Engineer: What surface does this nanobody cover on its target, TRAF-interacting protein with FHA domain-containing protein A from Sorex?

The target sequence: MSYFEEADTEETVTCLQMTLYHPSQQQNEIFQSIKFYNREKLPSSEVVRFGRNSSICRYTFQDRQVSRVQFSLQLFKKFDSSVLSFEIKNMSKKTSLLVDNKELGYLNKMDLPYRCMVRFGDYQFLLEKEDGESLEFFETQFILSPKSLSQENNWPAQKPVPEDGSYSSWCTQDSSPLEMDENEF

The starting binder: QVQLQESGGGLVQAGGSLRLSCAASGNLFSIIYMGWYRQAPGKEREFVASINWKGKPDYADSVKGRFTISRDNAKNTVYLQMNSLKPEDTAVYYCAVFKLNSDEEGRLSFYWGQGTQVTVSS

The predicted pose of the binder on its target:
Amino acid sequence: MSYFEEADTEETVTCLQMTLYHPSQQQNEIFQSIKFYNREKLPSSEVVRFGRNSSICRYTFQDRQVSRVQFSLQLFKKFDSSVLSFEIKNMSKKTSLLVDNKELGYLNKMDLPYRCMVRFGDYQFLLEKEDGESLEFFETQFILSPKSLSQENNWPAQKPVPEDGSYSSWCTQDSSPLEMDENEF
Amino acid sequence: QVQLQESGGGLVQAGGSLRLSCAASGNLFSIIYMGWYRQAPGKEREFVASINWKGKPDYADSVKGRFTISRDNAKNTVYLQMNSLKPEDTAVYYCAVFKLNSDEEGRLSFYWGQGTQVTVSS
Repeated sequence: MSYFEEADTEETVTCLQMTLYHPSQQQNEIFQSIKFYNREKLPSSEVVRFGRNSSICRYTFQDRQVSRVQFSLQLFKKFDSSVLSFEIKNMSKKTSLLVDNKELGYLNKMDLPYRCMVRFGDYQFLLEKEDGESLEFFETQFILSPKSLSQENNWPAQKPVPEDGSYSSWCTQDSSPLEMDENEF
Repeated sequence: QVQLQESGGGLVQAGGSLRLSCAASGNLFSIIYMGWYRQAPGKEREFVASINWKGKPDYADSVKGRFTISRDNAKNTVYLQMNSLKPEDTAVYYCAVFKLNSDEEGRLSFYWGQGTQVTVSS
């Protein structure tokens, strides 16, 4: 190891991009607690809860139709994989959680594909995972969709490939609306 | 506060064209999208087109290929070129701005224009 140099040993982290839509999102109350376009780094050991209860949930929605804990994400490593996977679990007794075409009742769970549509009530979440090398951390990023995502849920469960083939760095922070202070267009 | 002024609506025959404009003024920091929604009588307001802060357009399926959204950054104005208009395009068209608040992590604020009527006769 005496002559060994590792100039590019920085670990990449798994990124979960979550594109949100709700037909009432223009009323700007239901997503008030969500910080859009913000990249948040979390330990992979965290059970990430989504719901109305801000004392328990990492991500909260100001909507009385959302359960106190609506669903959770938990990361794990499959036996023969070098990357993290996500397990989703419905925590709501009142609403089913739809993952693409599969309906999850209370406490039912499944492994998430690389790209899937998660729905409950009128909420739509398009989840897209980009693998990273780290097993200790991952990142989340919320994106707001101006339109319903319903017609885009037909993709099979596979590792995502960008449509133009020039993949990328959509989880890499090059710019965001919060970082552009001079150009308000 | 953001103020939005729409113009360009009117009456046109089917197959015709109109160009809508929306000029924005006020606090324009951290805009995510500018765009257009429409509402026909007795129907819910629906998305038509948007353009984000990187200049990427997006369209409802019902208008894709016929409508084009663009922006003029110098005028803080967004345009909707509507071609091959159909009677089902008849609606009040609303300009909308979705922006992040000025706090560090930003929360959403939504601003609407007063609307401009588009009527497509058969």

Analyst: Mostly loops: the target stretch from Q25 to Y37, a patch formed by strand residue L144 with P146 and K147, and the tail from P177 to F185. Numbering is sequential along each chain, without an antibody scheme. Every structure and binding effect we discuss is predicted by computation, not measured.

Engineer: How does the binder replacement D58W fare?

Analyst: It is far inferior by the score. In the parent sequence, meaning the best design so far, D58 in CDR2 forms a salt bridge with target K147. Tryptophan removes the charge and adds bulk, and either may explain why the candidate has no reliable pose.

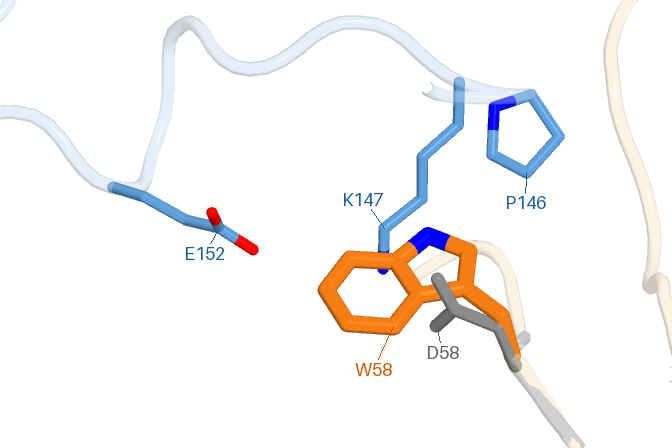
D58W laid onto the earlier pose, with the old side chain gray, the new one orange, and target P146, K147 and E152 blue. Each close-up shows one of several predicted models, with close polar atoms joined by dashes; the text goes by what most predictions agree on, which may be fewer bonds.

Engineer: What about I32D/F98H/R107T?

Analyst: By the score, this is far inferior too. The parent's I32 rests on target Y37, F98 on L144 and P146, and R107 hydrogen-bonds to target Q32. Making hydrophobic contacts polar is a plausible cost, but the candidate cannot be placed confidently, and no replacement is isolated.

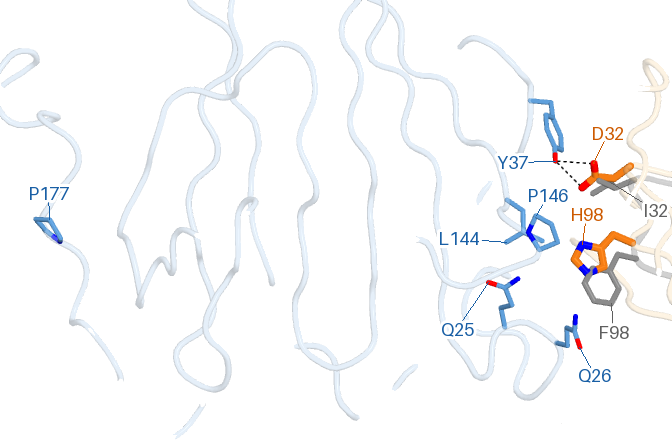
F98H and I32D with target Q25, Q26, Y37, L144, P146 and P177.

Engineer: And L100I, in CDR3?

Analyst: It scores about level with the parent sequence, which stays. Leucine touches target L178, while isoleucine also reaches target F36 and Y37, and binder F29 picks up E182. Extra contacts need not improve predicted binding.

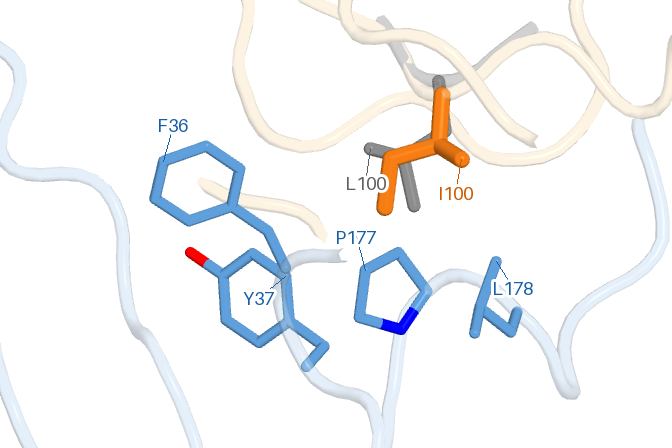
L100I with target F36, Y37, P177 and L178.

Engineer: What does Y33I/D103E/S109L do?

Analyst: It is superior by the score and becomes the parent sequence. In CDR1, I33 gives up tyrosine's hydrogen bond to the target L144 backbone but still lies against P146. CDR3 positions 103 and 109 have no stable target contact before or after, so the contacts leave the gain unexplained.

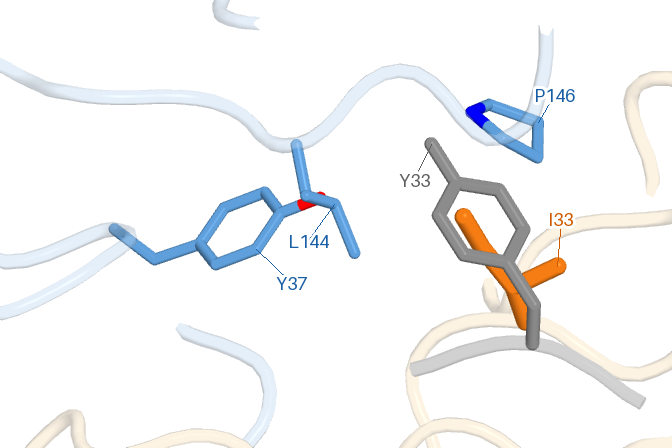
Y33I with target Y37, L144 and P146.

Engineer: From there, W53F/D58E/R107K?

Analyst: That candidate is inferior by the score. W53 in CDR2 nestles against target Y37, P177, M180 and F185, whereas F53 holds none of them in a shifted pose. E58 keeps the salt bridge, and K107 hydrogen-bonds to the target Q32 backbone. Losing the larger ring may matter, though the replacements cannot be separated.

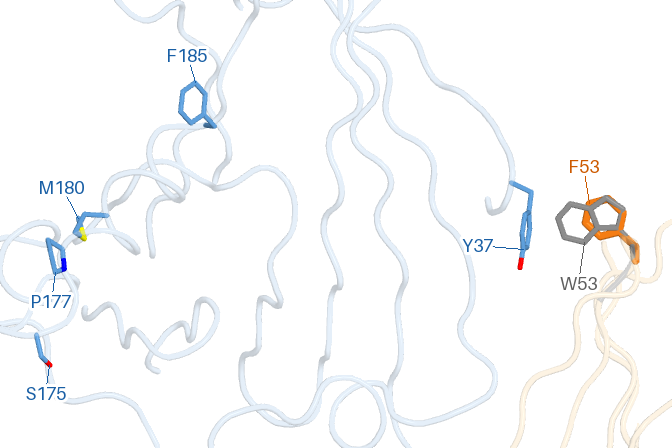
W53F with target Y37, S175, P177, M180 and F185.

Engineer: How does F29S/W53F/R107L compare?

Analyst: Far inferior by the score. The pose moves, and S29 loses phenylalanine's light contact with target M180 and E182. Here F53 keeps tryptophan's partners except F185, and L107 leans on target Q32. Less aromatic surface against the tail may contribute, but the contacts hardly explain so large a drop.

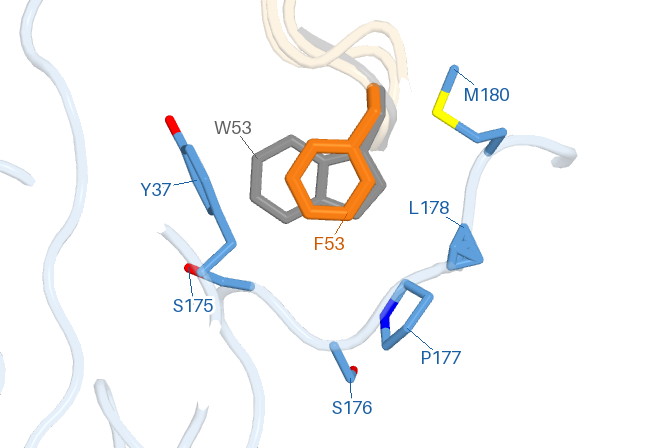
W53F, with the old binder laid onto the new pose, beside target Y37, P177 and M180.

Engineer: What happens with F29Y/G106V/F110T?

Analyst: The score rates it inferior. Y29 only grazes the tail, and V106 meets target K35. In CDR3, T110 trades the ring's packing against target Q25 and Q26 for a backbone hydrogen bond to N28, while binder F98 loses P146. The lost packing may outweigh the additions.

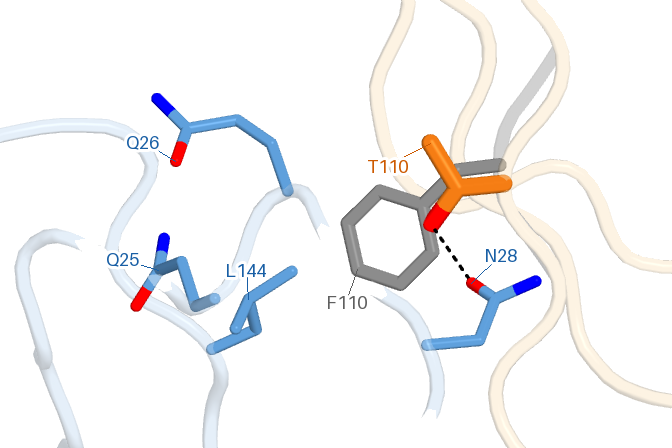
F110T with target Q25, Q26, N28 and L144.

Engineer: And D58N?

Analyst: It is far inferior by the score, and no dependable pose emerges. Asparagine is close to aspartate in size but neutral, so it cannot form the salt bridge with target K147. This suggests that the charge matters, and that bulk alone does not account for D58W.

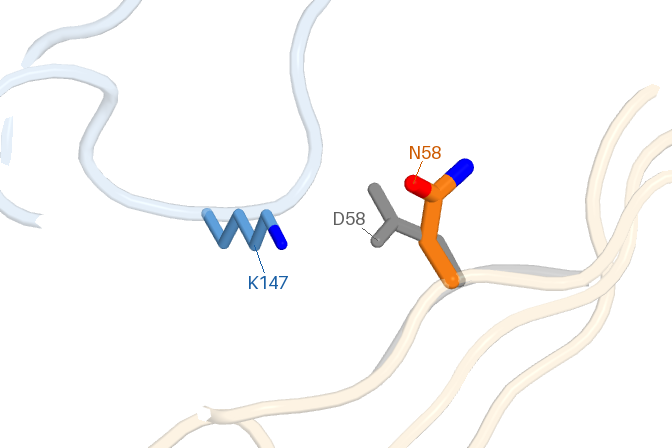
D58N laid onto the earlier pose, beside target K147.

Engineer: What comes of F98Y?

Analyst: A candidate superior by the score, which is carried forward. This CDR3 ring stays against target L144 and now hydrogen-bonds to Q25 and Q26, while binder S50 gains contact with P146. The added hydroxyl seems to suit a spot where hydrophobic surface borders glutamine amides.

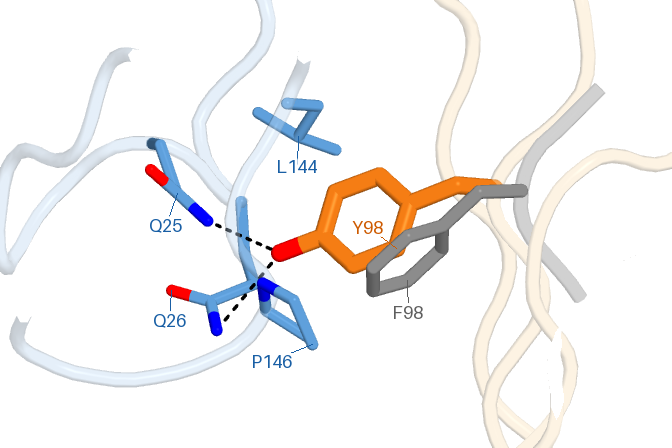
F98Y with target Q25, Q26, L144 and P146.

Engineer: How about G106I?

Analyst: The score is essentially unchanged, so the parent keeps glycine. Its CDR3 backbone hydrogen-bonds to the backbone of target F36, whereas isoleucine instead presses against K35 and L178. The exchange appears roughly even.

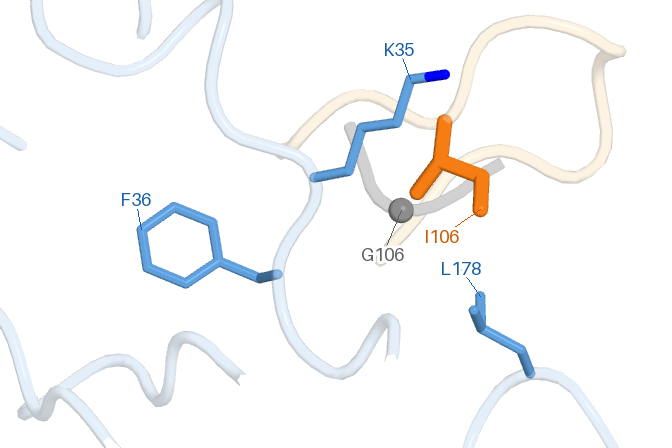
G106I with target K35, F36 and L178.

Engineer: And F29Y/D58H/R107L?

Analyst: This one is far inferior by the score and has no trustworthy pose. In the parent, F29 touches target E182, R107 touches Q32, and D58 pairs with K147. Losing that negative charge is the likeliest cause given D58N, though the other replacements may contribute.

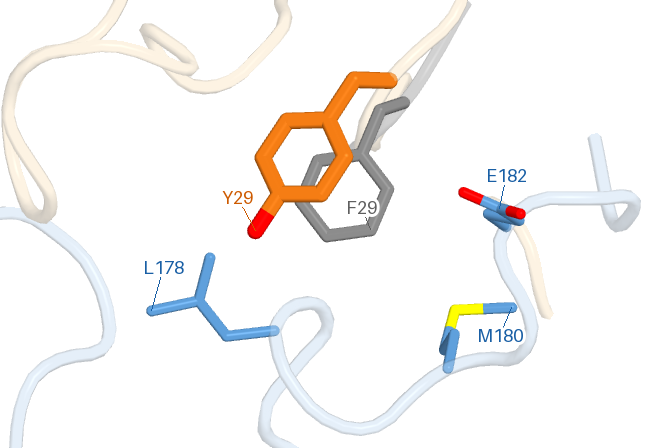
F29Y laid onto the earlier pose, with target L178, M180 and E182.

Engineer: Where does Y59R/Y98F/F110T land?

Analyst: It is inferior to the parent by the score. R59 preserves the backbone hydrogen bond to target K147. F98 keeps L144 but loses the bonds to target Q25 and Q26, and T110 only brushes Q26. Reversing F98Y probably explains at least part of the decline.

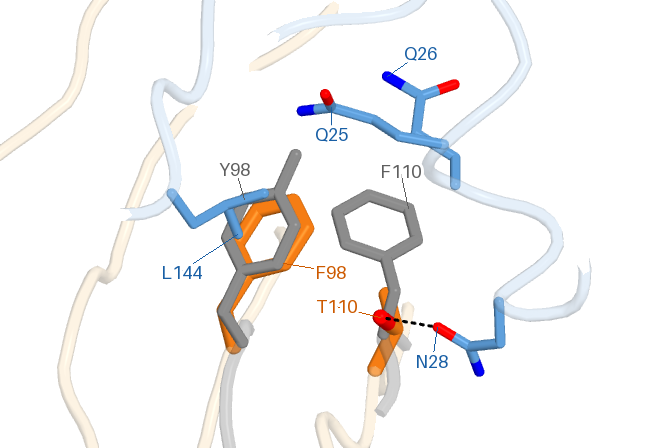
Y98F and F110T with target Q25, Q26, N28 and L144.

Engineer: What of I31T/I33M/S50L?

Analyst: By the score, it is inferior. Binder position 31 still meets target F185, positions 33 and 50 still meet P146, and methionine adds L144. These contacts offer no clear reason for the loss.

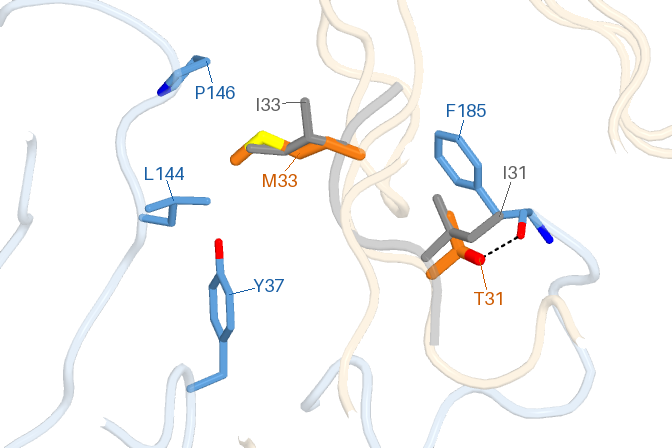
I33M and I31T with target Y37, L144, P146 and F185.

Engineer: How does S30R/E105P/G106I turn out?

Analyst: It is superior by the score and becomes the parent sequence. In CDR1, S30 only skims the tail, whereas the longer R30 lies along target L178 and hydrogen-bonds to its backbone. I106 also meets L178, giving up the bond to F36, and P105 has no lasting contact. Binder F29 gains D181, while R107 loses Q32. Since G106I alone is neutral, the gain presumably involves the other replacements or their combination.

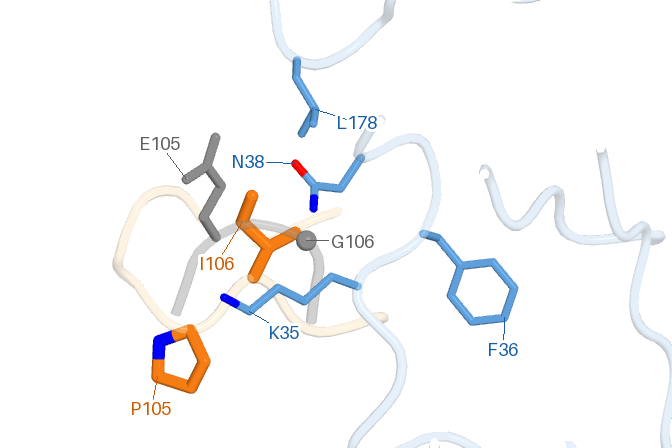
G106I and E105P with target K35, F36, N38 and L178.

Engineer: What does L109N give?

Analyst: A candidate inferior by the score. Either side chain scarcely reaches target N28, so direct contact does not explain it. Elsewhere, binder K64 approaches the like-charged target K147, while binder D61 leaves the like-charged E152. Leucine might support the shape of CDR3, but that is conjecture.

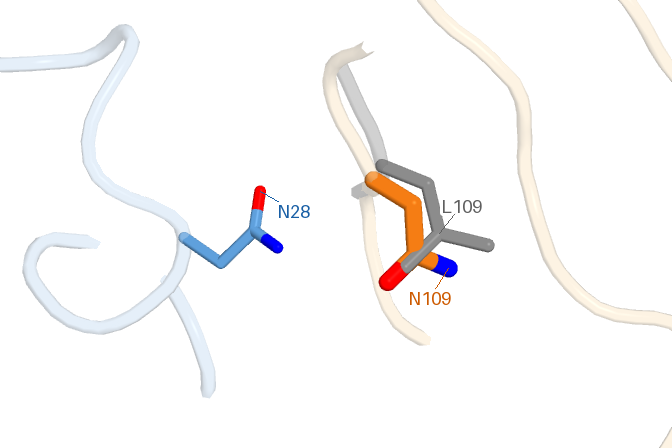
L109N beside target N28.

Engineer: And I31W/S50F/F110L?

Analyst: The score puts it far inferior. W31 merely grazes target P177, F50 stays on P146, and L110 keeps Q26 while adding a backbone bond to N28. However, R30 loses its bond to target L178, and Y98 loses both its Q25 bond and its P146 contact. The bulkier side chains may disturb the wider fit.

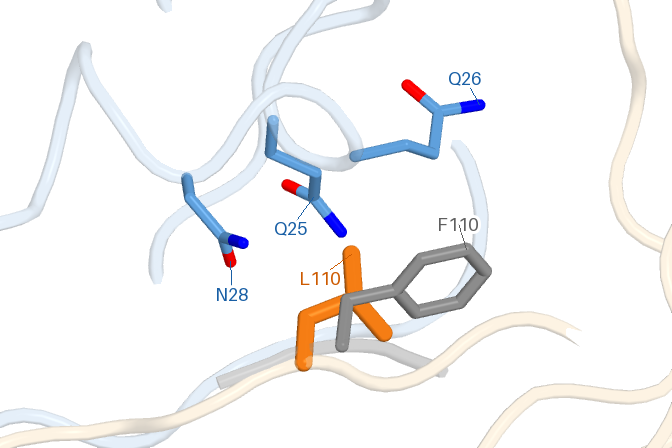
F110L with target Q25, Q26 and N28.

Engineer: What about Y59D, in CDR2?

Analyst: It roughly ties by the score, and the parent stays. Position 59 hydrogen-bonds to target K147 through its own backbone, which probably explains why such a different side chain is tolerated.

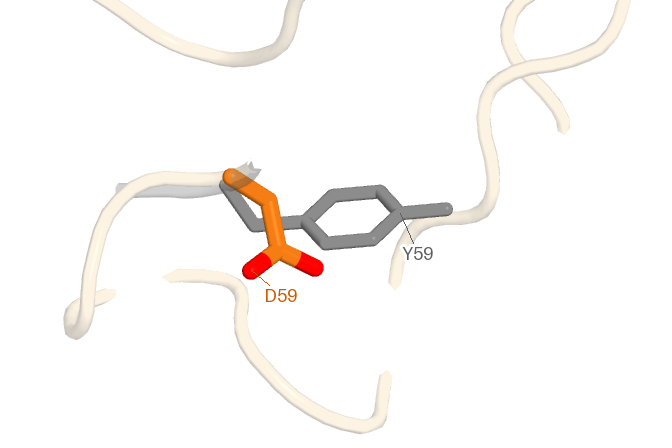
Y59D, with no target residue near enough to be drawn.

Engineer: Which design is best overall?

Analyst: The one carrying S30R/Y33I/F98Y/D103E/E105P/G106I/S109L. It is far superior to the start by the score, and its interface is predicted with confidence.

Its sequence: QVQLQESGGGLVQAGGSLRLSCAASGNLFRIIIMGWYRQAPGKEREFVASINWKGKPDYADSVKGRFTISRDNAKNTVYLQMNSLKPEDTAVYYCAVYKLNSEEPIRLLFYWGQGTQVTVSS

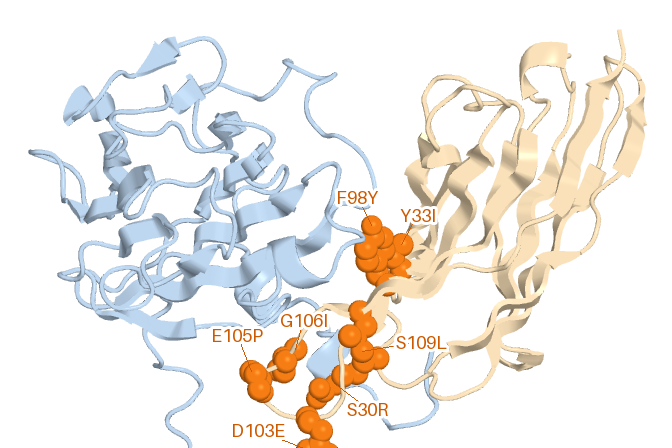
The whole final complex, with the target pale blue, the binder pale orange, and side chains that differ from the start as orange spheres.

Engineer: So what does this target want from a binder?

Analyst: The predictions most clearly favor a negative charge at binder position 58, facing target K147, and tyrosine at 98, covering target L144 while bonding to Q25 and Q26. They also prefer leucine to asparagine at 109, for unclear reasons.

With less certainty, because those replacements come in groups, they favor large aromatics at binder F29 and W53 against the tail and at F110 against target Q26. Binder R30 and I106 around target L178, and I33 on P146, also belong to favored combinations.

They argue against removing the charge at 58, shrinking those aromatics, making 32 and 98 polar together, or adding bulk at both 31 and 50. Position 59 tolerates aspartate, and added contacts alone, as at 100, do not guarantee better predicted binding.